# Engineering an antibody Fv against a DUF2141 protein

The target was a DUF2141 domain-containing protein from Pseudomonadota.

Target sequence: MKRLAILAMLLIATYTQAGELKLELYGQGLAGSQIRVAVYSANAPEQFPRGEKFYRGTASEASSDRLIVLLPDLPSGRYAVAVYADNNRNGRLDRNFLGVPTEIYGFSNNARGRFGPPGFAEAAFELGDGTVAQSIHLK

Starting Fv, numbered sequentially along each chain (VH and VL): VH: QVQLVQSGAEVKKPGASVKVSCKAFGYTFTDYVLHWVRQAPGQGLEWVGWINALDGETRYAQKFQGRVTMTRDTSISTAYMELSRLRSDDTAVYYCARFLNMWYDSFPSWGQGTMVTVSS VL: DIQMTQSPSSVSASVGDRVTIACQASQYIINGLNWYQQRPGKAPQLLIYAASYLASGVPSRFSGSGSGTDFTLTINSLQPEDFATYYCQQSFSDPFTFGGGTKLEIK

Predicted starting complex, target first:
């Protein structure tokens, strides 16, 4: 009785500590591309958005200039998101000879850097045990 | 942890074909692009091509165009590279590598390699 | 195709030495340059990405520098386990290309 109740309470507490991220992605040129998403956690903010140690990555097909991506089972905490449209399917954000991206991209909070990507703090948002929406304009 | 496990060594005669497999563990297979790189004995690394695991799109290095075919089976998280009309200079270790990209491109994870020997 | 030229092709050094390996791209690649270590009989392992960022788990005695066309890998205080071949690789444009390698031999 007591051991079974303790186990059930631990399992319930574990499941109530996770949330869902809903990404509402849009932009001219989204349709027909693979949309690549990288989710970074506050555990390694220096990794955002350049580093290899992101918390979760996904790839999805976009059939229109608008796409909804659902990311369930994220532990409660702070996150930042980077997203780009991979047009030629090579799995990278393509750049011209000046180093300027030739594919559309975006970040959570619609954050933008002046001469490069934004830092974690500008793109960061809180995720609790509910659903948090992030609307991101890729351009 | 990310792990790429390749099929065992192969010995082939000139003119034959070989098919090397690469099974992925520790990540969602369809979310990444896999590359194939080879290394002849005592030589450097040579890029063969890539396959997009989500849609099966491929790109091959020019020297392999028409002889290499890359495929995947998403139900078992496995990529394949088939090289046909083998010649002795195709003798090499063939590696699969997971391409990691958001802002910068790299290969942080490699298979153990598959030795393919082509001898008469 | 972007050609990658490494120098030297081999180097002999003692434990505790500082070793520098050069890599030159045939065109401007900004910082799209990676370094790999390959020990005998093993697959390559990522050391440095984007010219200067240490990969996860790589000792701090390794460092990368440079941008544009000229890049350098430096190993401070060489250790016995650093006996290997080192490759640079450009990740700026397809097809990705590797340098010819630098074999590091311990005296």
């Amino acid at each position: 009785m007591k051991r079974l109740a303790i186990l059930a309470m631990l399992l319930i507490a574990t499941y109530t500590q996770a949330g869902e991220l809903k990404l509402e992605l849009y932009g001219q040129g989204l349709a027909g591309s693979q949309i690549r998403v990288a989710v970074y956690s506050a555990n390694a903010p220096e990794q955002f958005p350049r580093g290899e140690k992101f918390y979760r990555g996904t790839a999805s097909e976009a059939s229109s200039d608008r796409l909804i991506v659902l990311l369930p089972d994220l532990p409660s905490g702070r996150y930042a998101v980077a997203v780009y449209a991979d047009n030629n399917r090579n799995g990278r954000l393509d750049r011209n000879f000046l180093g300027v991206p030739t594919e559309i991209y975006g970040f959570s909070n619609n954050a933008r850097g002046r001469f490069g990507p934004p830092g974690f703090a500008e793109a960061a948002f809180e995720l609790g045990d509910g659903t948090v929406a992030q609307s991101i304009h890729l351009k | 942890q990310v792990q790429l496990v390749q099929s065992g060594a192969e010995v082939k005669k000139p003119g034959a074909s070989v098919k090397v497999s690469c099974k992925a563990f520790g990540y969602t297979f369809t979310d990444y692009v896999l590359h194939w790189v080879r290394q002849a004995p005592g030589q450097g690394l040579e890029w063969v091509g890539w396959i997009n695991a989500l849609d099966g799109e491929t790109r091959y290095a020019q020297k392999f165009q028409g002889r290499v075919t890359m495929t995947r089976d998403t139900s078992i998280s496995t990529a394949y590279m088939e090289l046909s009309r083998l010649r002795s200079d195709d003798t090499a270790v063939y590696y699969c590598a997971r391409f990691l990209n958001m802002w910068y491109d790299s290969f942080p994870s490699w298979g153990q390699g598959t030795m393919v020997t082509v001898s008469s | 195709d972007i050609q990658m030229t490494q120098s030297p092709s081999s180097v002999s050094a003692s434990v505790g030495d500082r070793v520098t390996i050069a890599c030159q791209a045939s065109q401007y690649i900004i910082n799209g340059l990676n370094w790999y270590q390959q020990r005998p009989g093993k697959a390559p392992q990522l050391l440095i990405y984007a010219a200067s960022y240490l990969a996860s788990g790589v000792p701090s005695r390794f460092s990368g520098s440079g941008s544009g066309t000229d890049f350098t890998l430096t190993i401070n205080s060489l250790q016995p386990e650093d006996f290997a071949t080192y490759y640079c690789q450009q990740s700026f444009s397809d097809p990705f290309t590797f340098g010819g390698g630098t074999k590091l031999e311990i005296k």

All structures and binding outcomes were computed, not measured.

## Step 1

VH Asn52, which hydrogen-bonded to target Gln34 and the Arg89 backbone, was changed to Gln. VH Tyr104, which lay against target Arg50, became Phe. Predicted affinity fell sharply. No reliable binding pose emerged, so contacts could not explain the loss or assign it to either mutation.

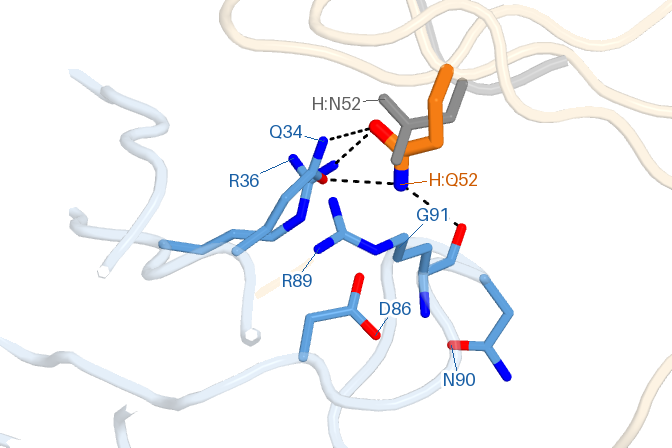
VH Asn52 to Gln, with the old side chain gray, the new one orange, and target residues including Gln34 and Arg89 blue. In every panel, a dashed line is a polar contact in that particular model; the text follows the consensus of the predictions, so the two can differ.

## Step 2

VH Asn52 to Leu removed the same hydrogen-bonding amide. It accompanied VL Phe92 to Ser, where the ring had touched target Phe97 and the backbone had bonded to target Arg92. The variant scored far below the parent sequence and could not be placed with confidence. Lost polar or aromatic contacts could each have contributed.

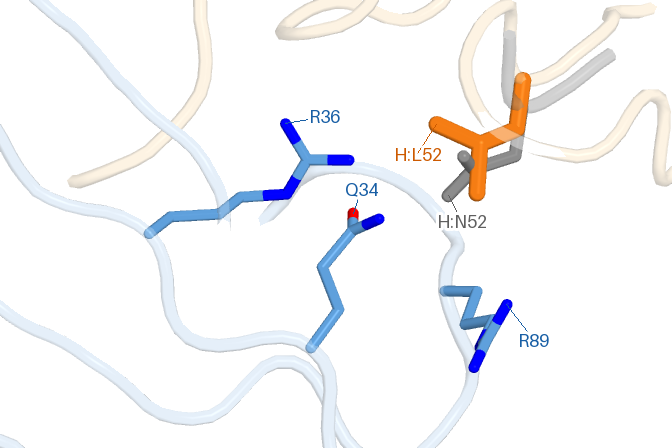
VH Asn52 to Leu, beside target Gln34, Arg36 and Arg89.

## Step 3

VH Asp55, which hydrogen-bonded to target Gln34 and salt-bridged Arg89 near Glu61, became Ser. VH Met102, nestled against target Ala38, Ala82, Val83 and Tyr84, became Ile. Predicted affinity fell. The serine only grazed its neighbors, while the isoleucine met target Ala38, Tyr40 and Phe54. Losing the salt bridge or methionine's reach probably mattered.

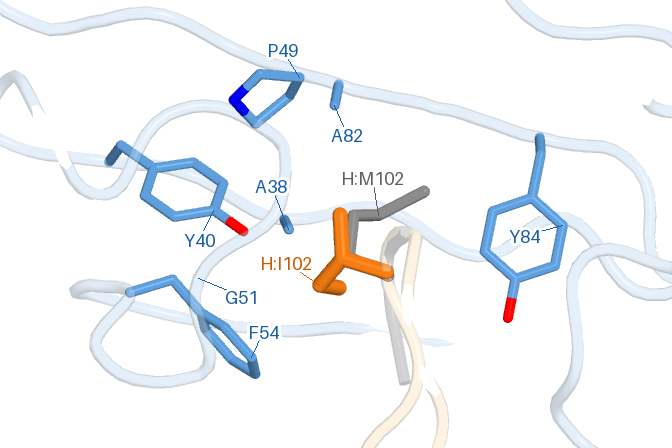
VH Met102 to Ile, among target Ala38, Tyr40, Phe54 and Tyr84.

## Step 4

VH Asn52 to Glu and VH Asp55 to Arg altered two partners of target Gln34 and Arg89. A large fall in predicted affinity followed. The glutamate still bonded to target Gln34, and the arginine paired with target Glu61. However, each sat near a like charge, target Glu61 and Arg89 respectively, suggesting repulsion.

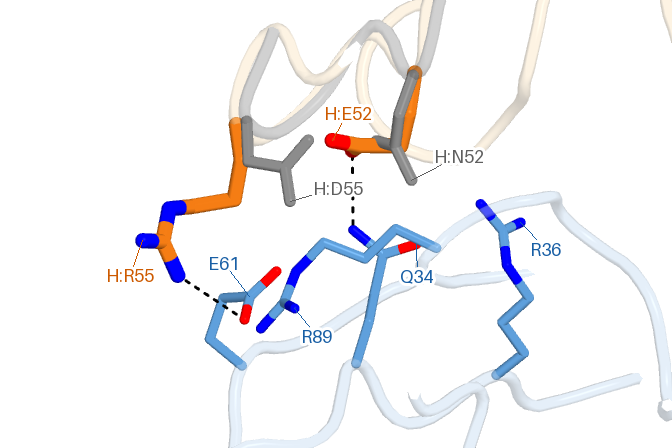
VH Asp55 to Arg and Asn52 to Glu, near target Gln34, Glu61 and Arg89.

## Step 5

VH Phe99 to Leu was combined with VH Asn101 to Phe. Both old residues touched target Gly91 and Arg92, and the asparagine also hydrogen-bonded to target Tyr84 and the Leu93 backbone. The pair scored above the parent sequence and was carried forward.

VH Leu99 kept only the glycine contact. VH Phe101 lay against target Arg36, Val37, Phe54, Gly57 and Thr58, its backbone bonding to Arg36. The broad ring plausibly buried surface that asparagine could not cover.

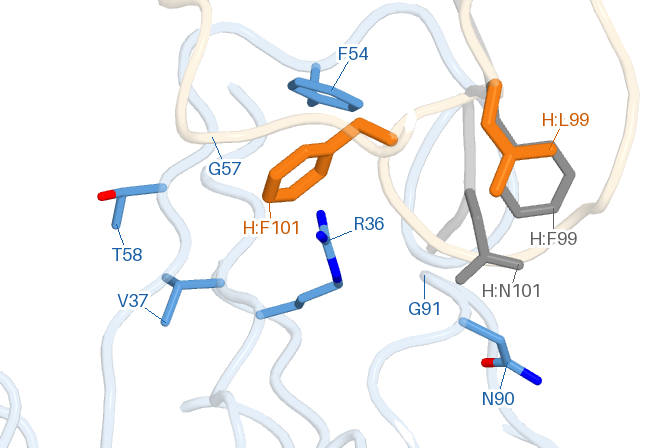
VH Asn101 to Phe and Phe99 to Leu, with target Arg36, Phe54 and Gly91.

## Step 6

VH Leu100, resting on target Glu52, became Phe. VL Ser91, whose backbone bonded to target Arg92, became Ala. Predicted affinity was essentially unchanged, and neither mutation was kept. Both contacts persisted, apparently depending little on these side-chain differences.

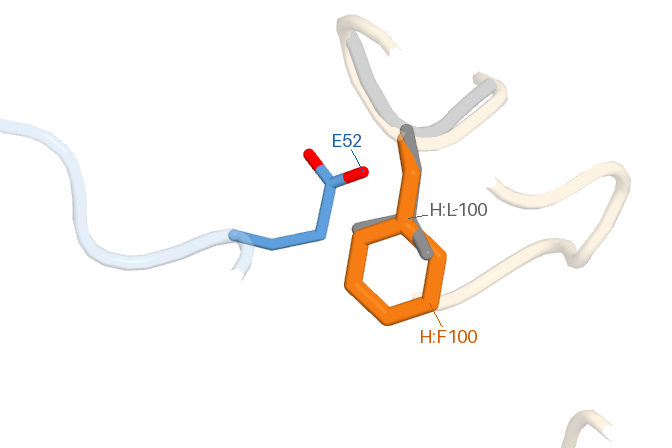
VH Leu100 to Phe, beside target Glu52.

## Step 7

VH Asp31, which touched target Thr58 and hydrogen-bonded to Arg36 and Ala59, became Leu. So did VH Phe101, which covered the patch around target Val37. This design scored below the parent sequence. VH Leu31 gained packing but lost the bond to the target's Ala59 backbone, while VH Leu101 reached only target Arg36, Phe54 and Tyr84. Either loss may have outweighed the new contacts.

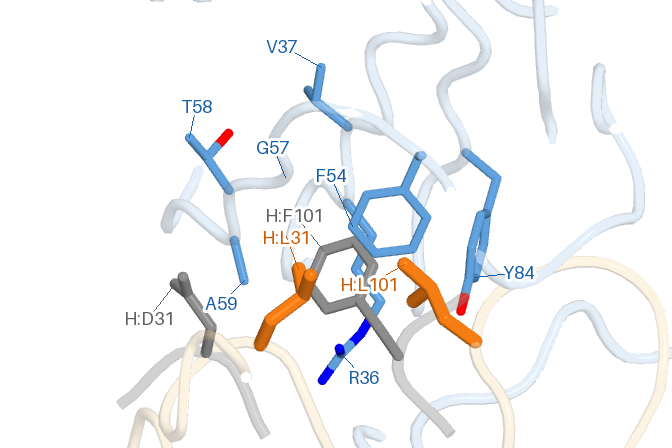
VH Phe101 to Leu and Asp31 to Leu, with target Arg36, Phe54 and Ala59.

## Step 8

VH Phe101, on that same patch, reverted to Asn, and VL Gln27, which had no stable target contact, became Val. Predicted affinity fell. The asparagine touched target Arg36 and Gly91 and made a backbone bond to target Tyr84, leaving most of the patch. Since the valine also lacked stable contacts, the missing ring was the likelier cause.

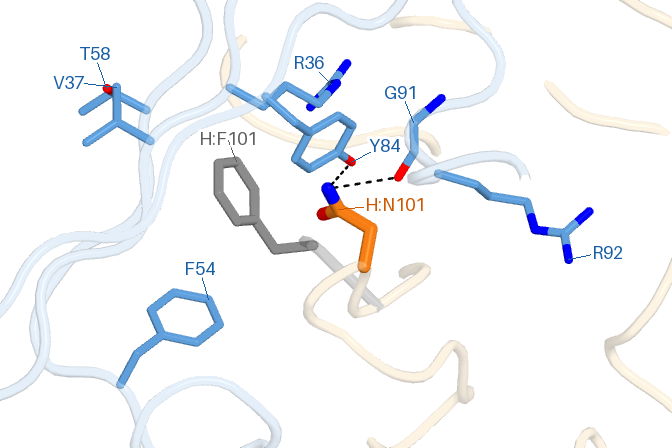
VH Phe101 to Asn, near target Arg36, Tyr84 and Gly91.

## Step 9

VH Tyr104, lying against target Arg50, became Asp. VH Asp105, salt-bridged to target Arg92, became Arg. The result scored far below the parent sequence and gave no dependable pose. Facing one arginine with another may have been costly, although the mutations were not separated.

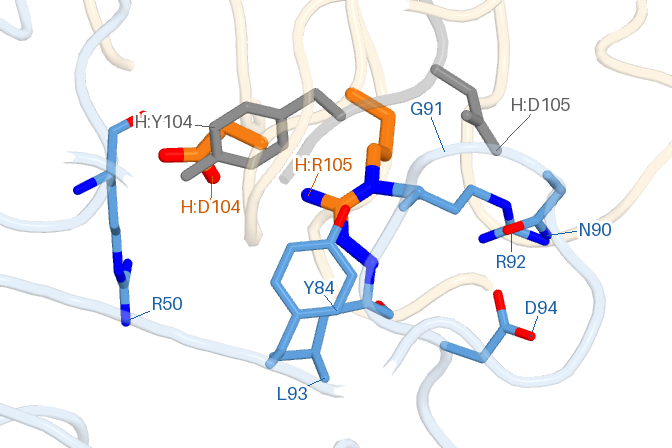
VH Asp105 to Arg and Tyr104 to Asp, with target Arg50 and Arg92.

## Step 10

VH Asp55 to Tyr replaced a charge partner of target Arg89, while VH Met102 to Ile changed the residue lodged against target Ala38 and Ala82 through Tyr84. Predicted affinity fell steeply, and the pose was uncertain. The same isoleucine had accompanied a smaller loss in step 3, hinting that tyrosine was too bulky, though the parent sequence had since changed.

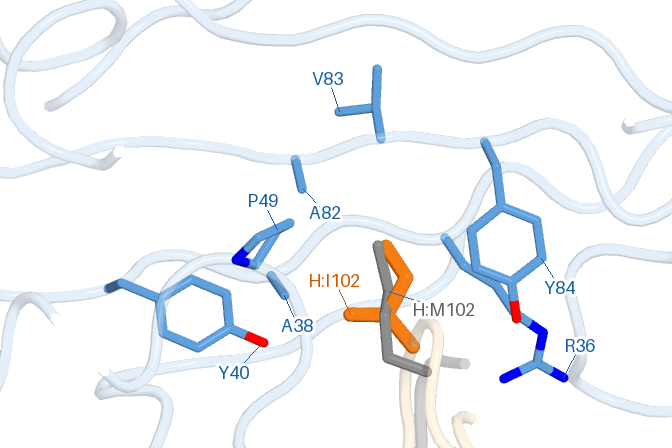
VH Met102 to Ile, among target Ala38, Ala82, Val83 and Tyr84.

## Step 11

VH Val33, which brushed target Arg36 and Arg89 through Gly91, became Tyr. Framework residue VL Tyr49, grazing target Glu52, became Asn. The variant scored far below the parent sequence. The new tyrosine hydrogen-bonded to target Asp86 and the Gly91 backbone, but the Fv shifted, and CDR-H2 lost contacts with target Glu61 and Arg89. The larger ring may have crowded the interface.

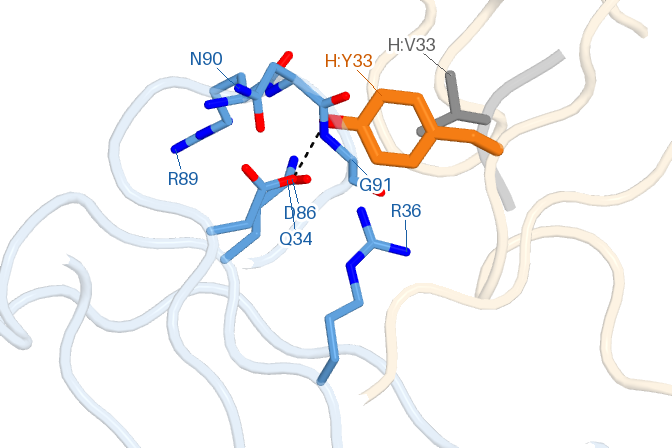
VH Val33 to Tyr, near target Arg36, Asp86 and Gly91.

## Step 12

VH Asp31, in contact with target Arg36, Thr58 and Ala59, became Asn. VL Asn31, just within reach of target Arg95, became Asp. Predicted affinity rose, and both mutations were kept.

VH Asn31 added a hydrogen bond to the target's Gly57 backbone, probably because an amide can donate hydrogen where a carboxylate cannot. VL Asp31 formed salt bridges with target Arg50 and Arg95. Either gain could explain the rise.

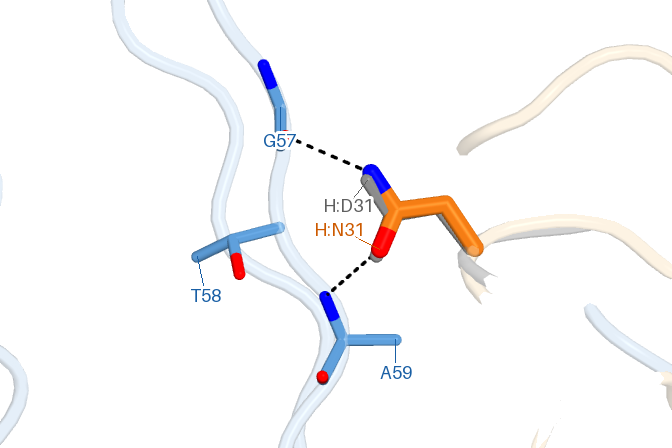
VH Asp31 to Asn, beside target Gly57, Thr58 and Ala59.

## Step 13

VH Met102, spanning the target strands around Ala38 and Val83, became Val. VH Trp103, which hydrogen-bonded to target Tyr40 and the Pro49 backbone amid extensive packing, became Phe. The pair scored below the parent sequence. The valine retained only target Ala38 and Tyr84. The phenylalanine still packed but made neither bond, consistent with its lack of an indole NH.

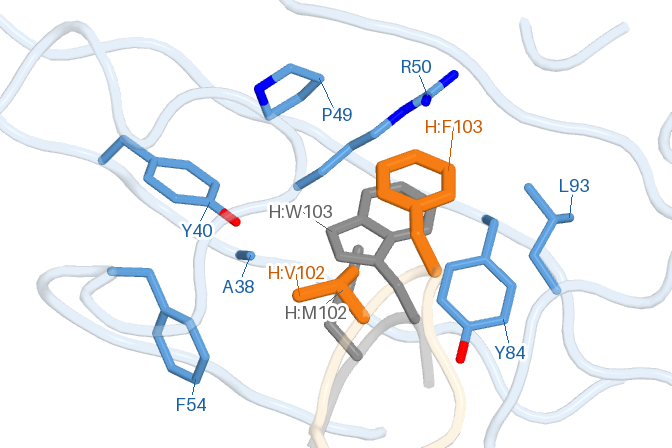
VH Trp103 to Phe and Met102 to Val, with target Ala38, Tyr40, Pro49 and Tyr84.

## Step 14

VH Asp55, paired with target Arg89 but close to Glu61, became Ser. VL Gly32, without a stable contact, also became Ser, and VL Phe92, by now only skimming the target around Phe97, became Tyr. Predicted affinity rose, and all three were retained.

VL Ser32 hydrogen-bonded to target Arg95, while the other two made only glancing contact. VL Ile30 gained target Gly99, and VL Asp31 lost its bridge to target Arg50. The new bond may have helped. VH Ser55 had also appeared in the loss at step 3, so its contribution remained unclear.

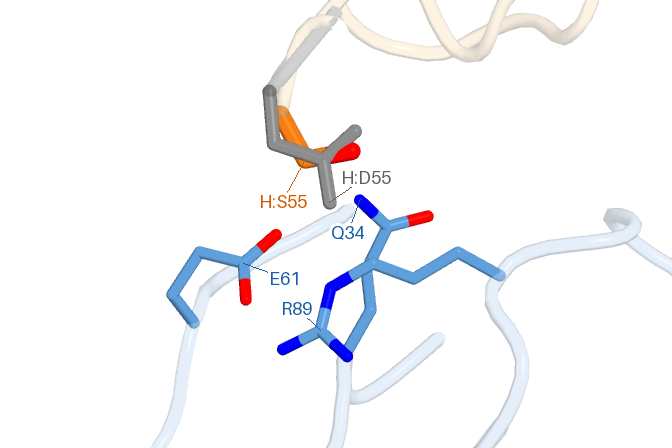
VH Asp55 to Ser, near target Gln34, Glu61 and Arg89.

## The final design and its lessons

The design from step 14 was the best overall, with predicted affinity far above the start. It carried VH Asn31, Ser55, Leu99 and Phe101, and VL Asp31, Ser32 and Tyr92.

Final sequence: VH: QVQLVQSGAEVKKPGASVKVSCKAFGYTFTNYVLHWVRQAPGQGLEWVGWINALSGETRYAQKFQGRVTMTRDTSISTAYMELSRLRSDDTAVYYCARLLFMWYDSFPSWGQGTMVTVSS VL: DIQMTQSPSSVSASVGDRVTIACQASQYIIDSLNWYQQRPGKAPQLLIYAASYLASGVPSRFSGSGSGTDFTLTINSLQPEDFATYYCQQSYSDPFTFGGGTKLEIK

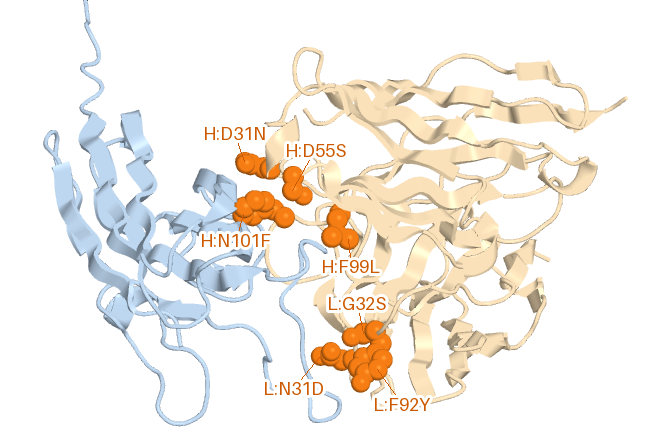
The final complex, with the target pale blue, the Fv pale orange and mutated side chains as orange spheres.

The predictions favored large hydrophobic residues in CDR-H3: VH Phe101 against target Val37 and Phe54, long VH Met102 across target Ala38 and Val83, and VH Trp103 bonding to target Tyr40. Around them, they favored hydrogen-bonding amides at VH 31 and 52, an acid at VH 105 for target Arg92, and an acid and a small hydroxyl at VL 31 and 32 for target Arg95.

Although mutations always came in combination, the predictions argued against shrinking VH 101 to 103, replacing VH Asn52, reversing the charge at VH 105, or adding bulk at VH 33 or 55.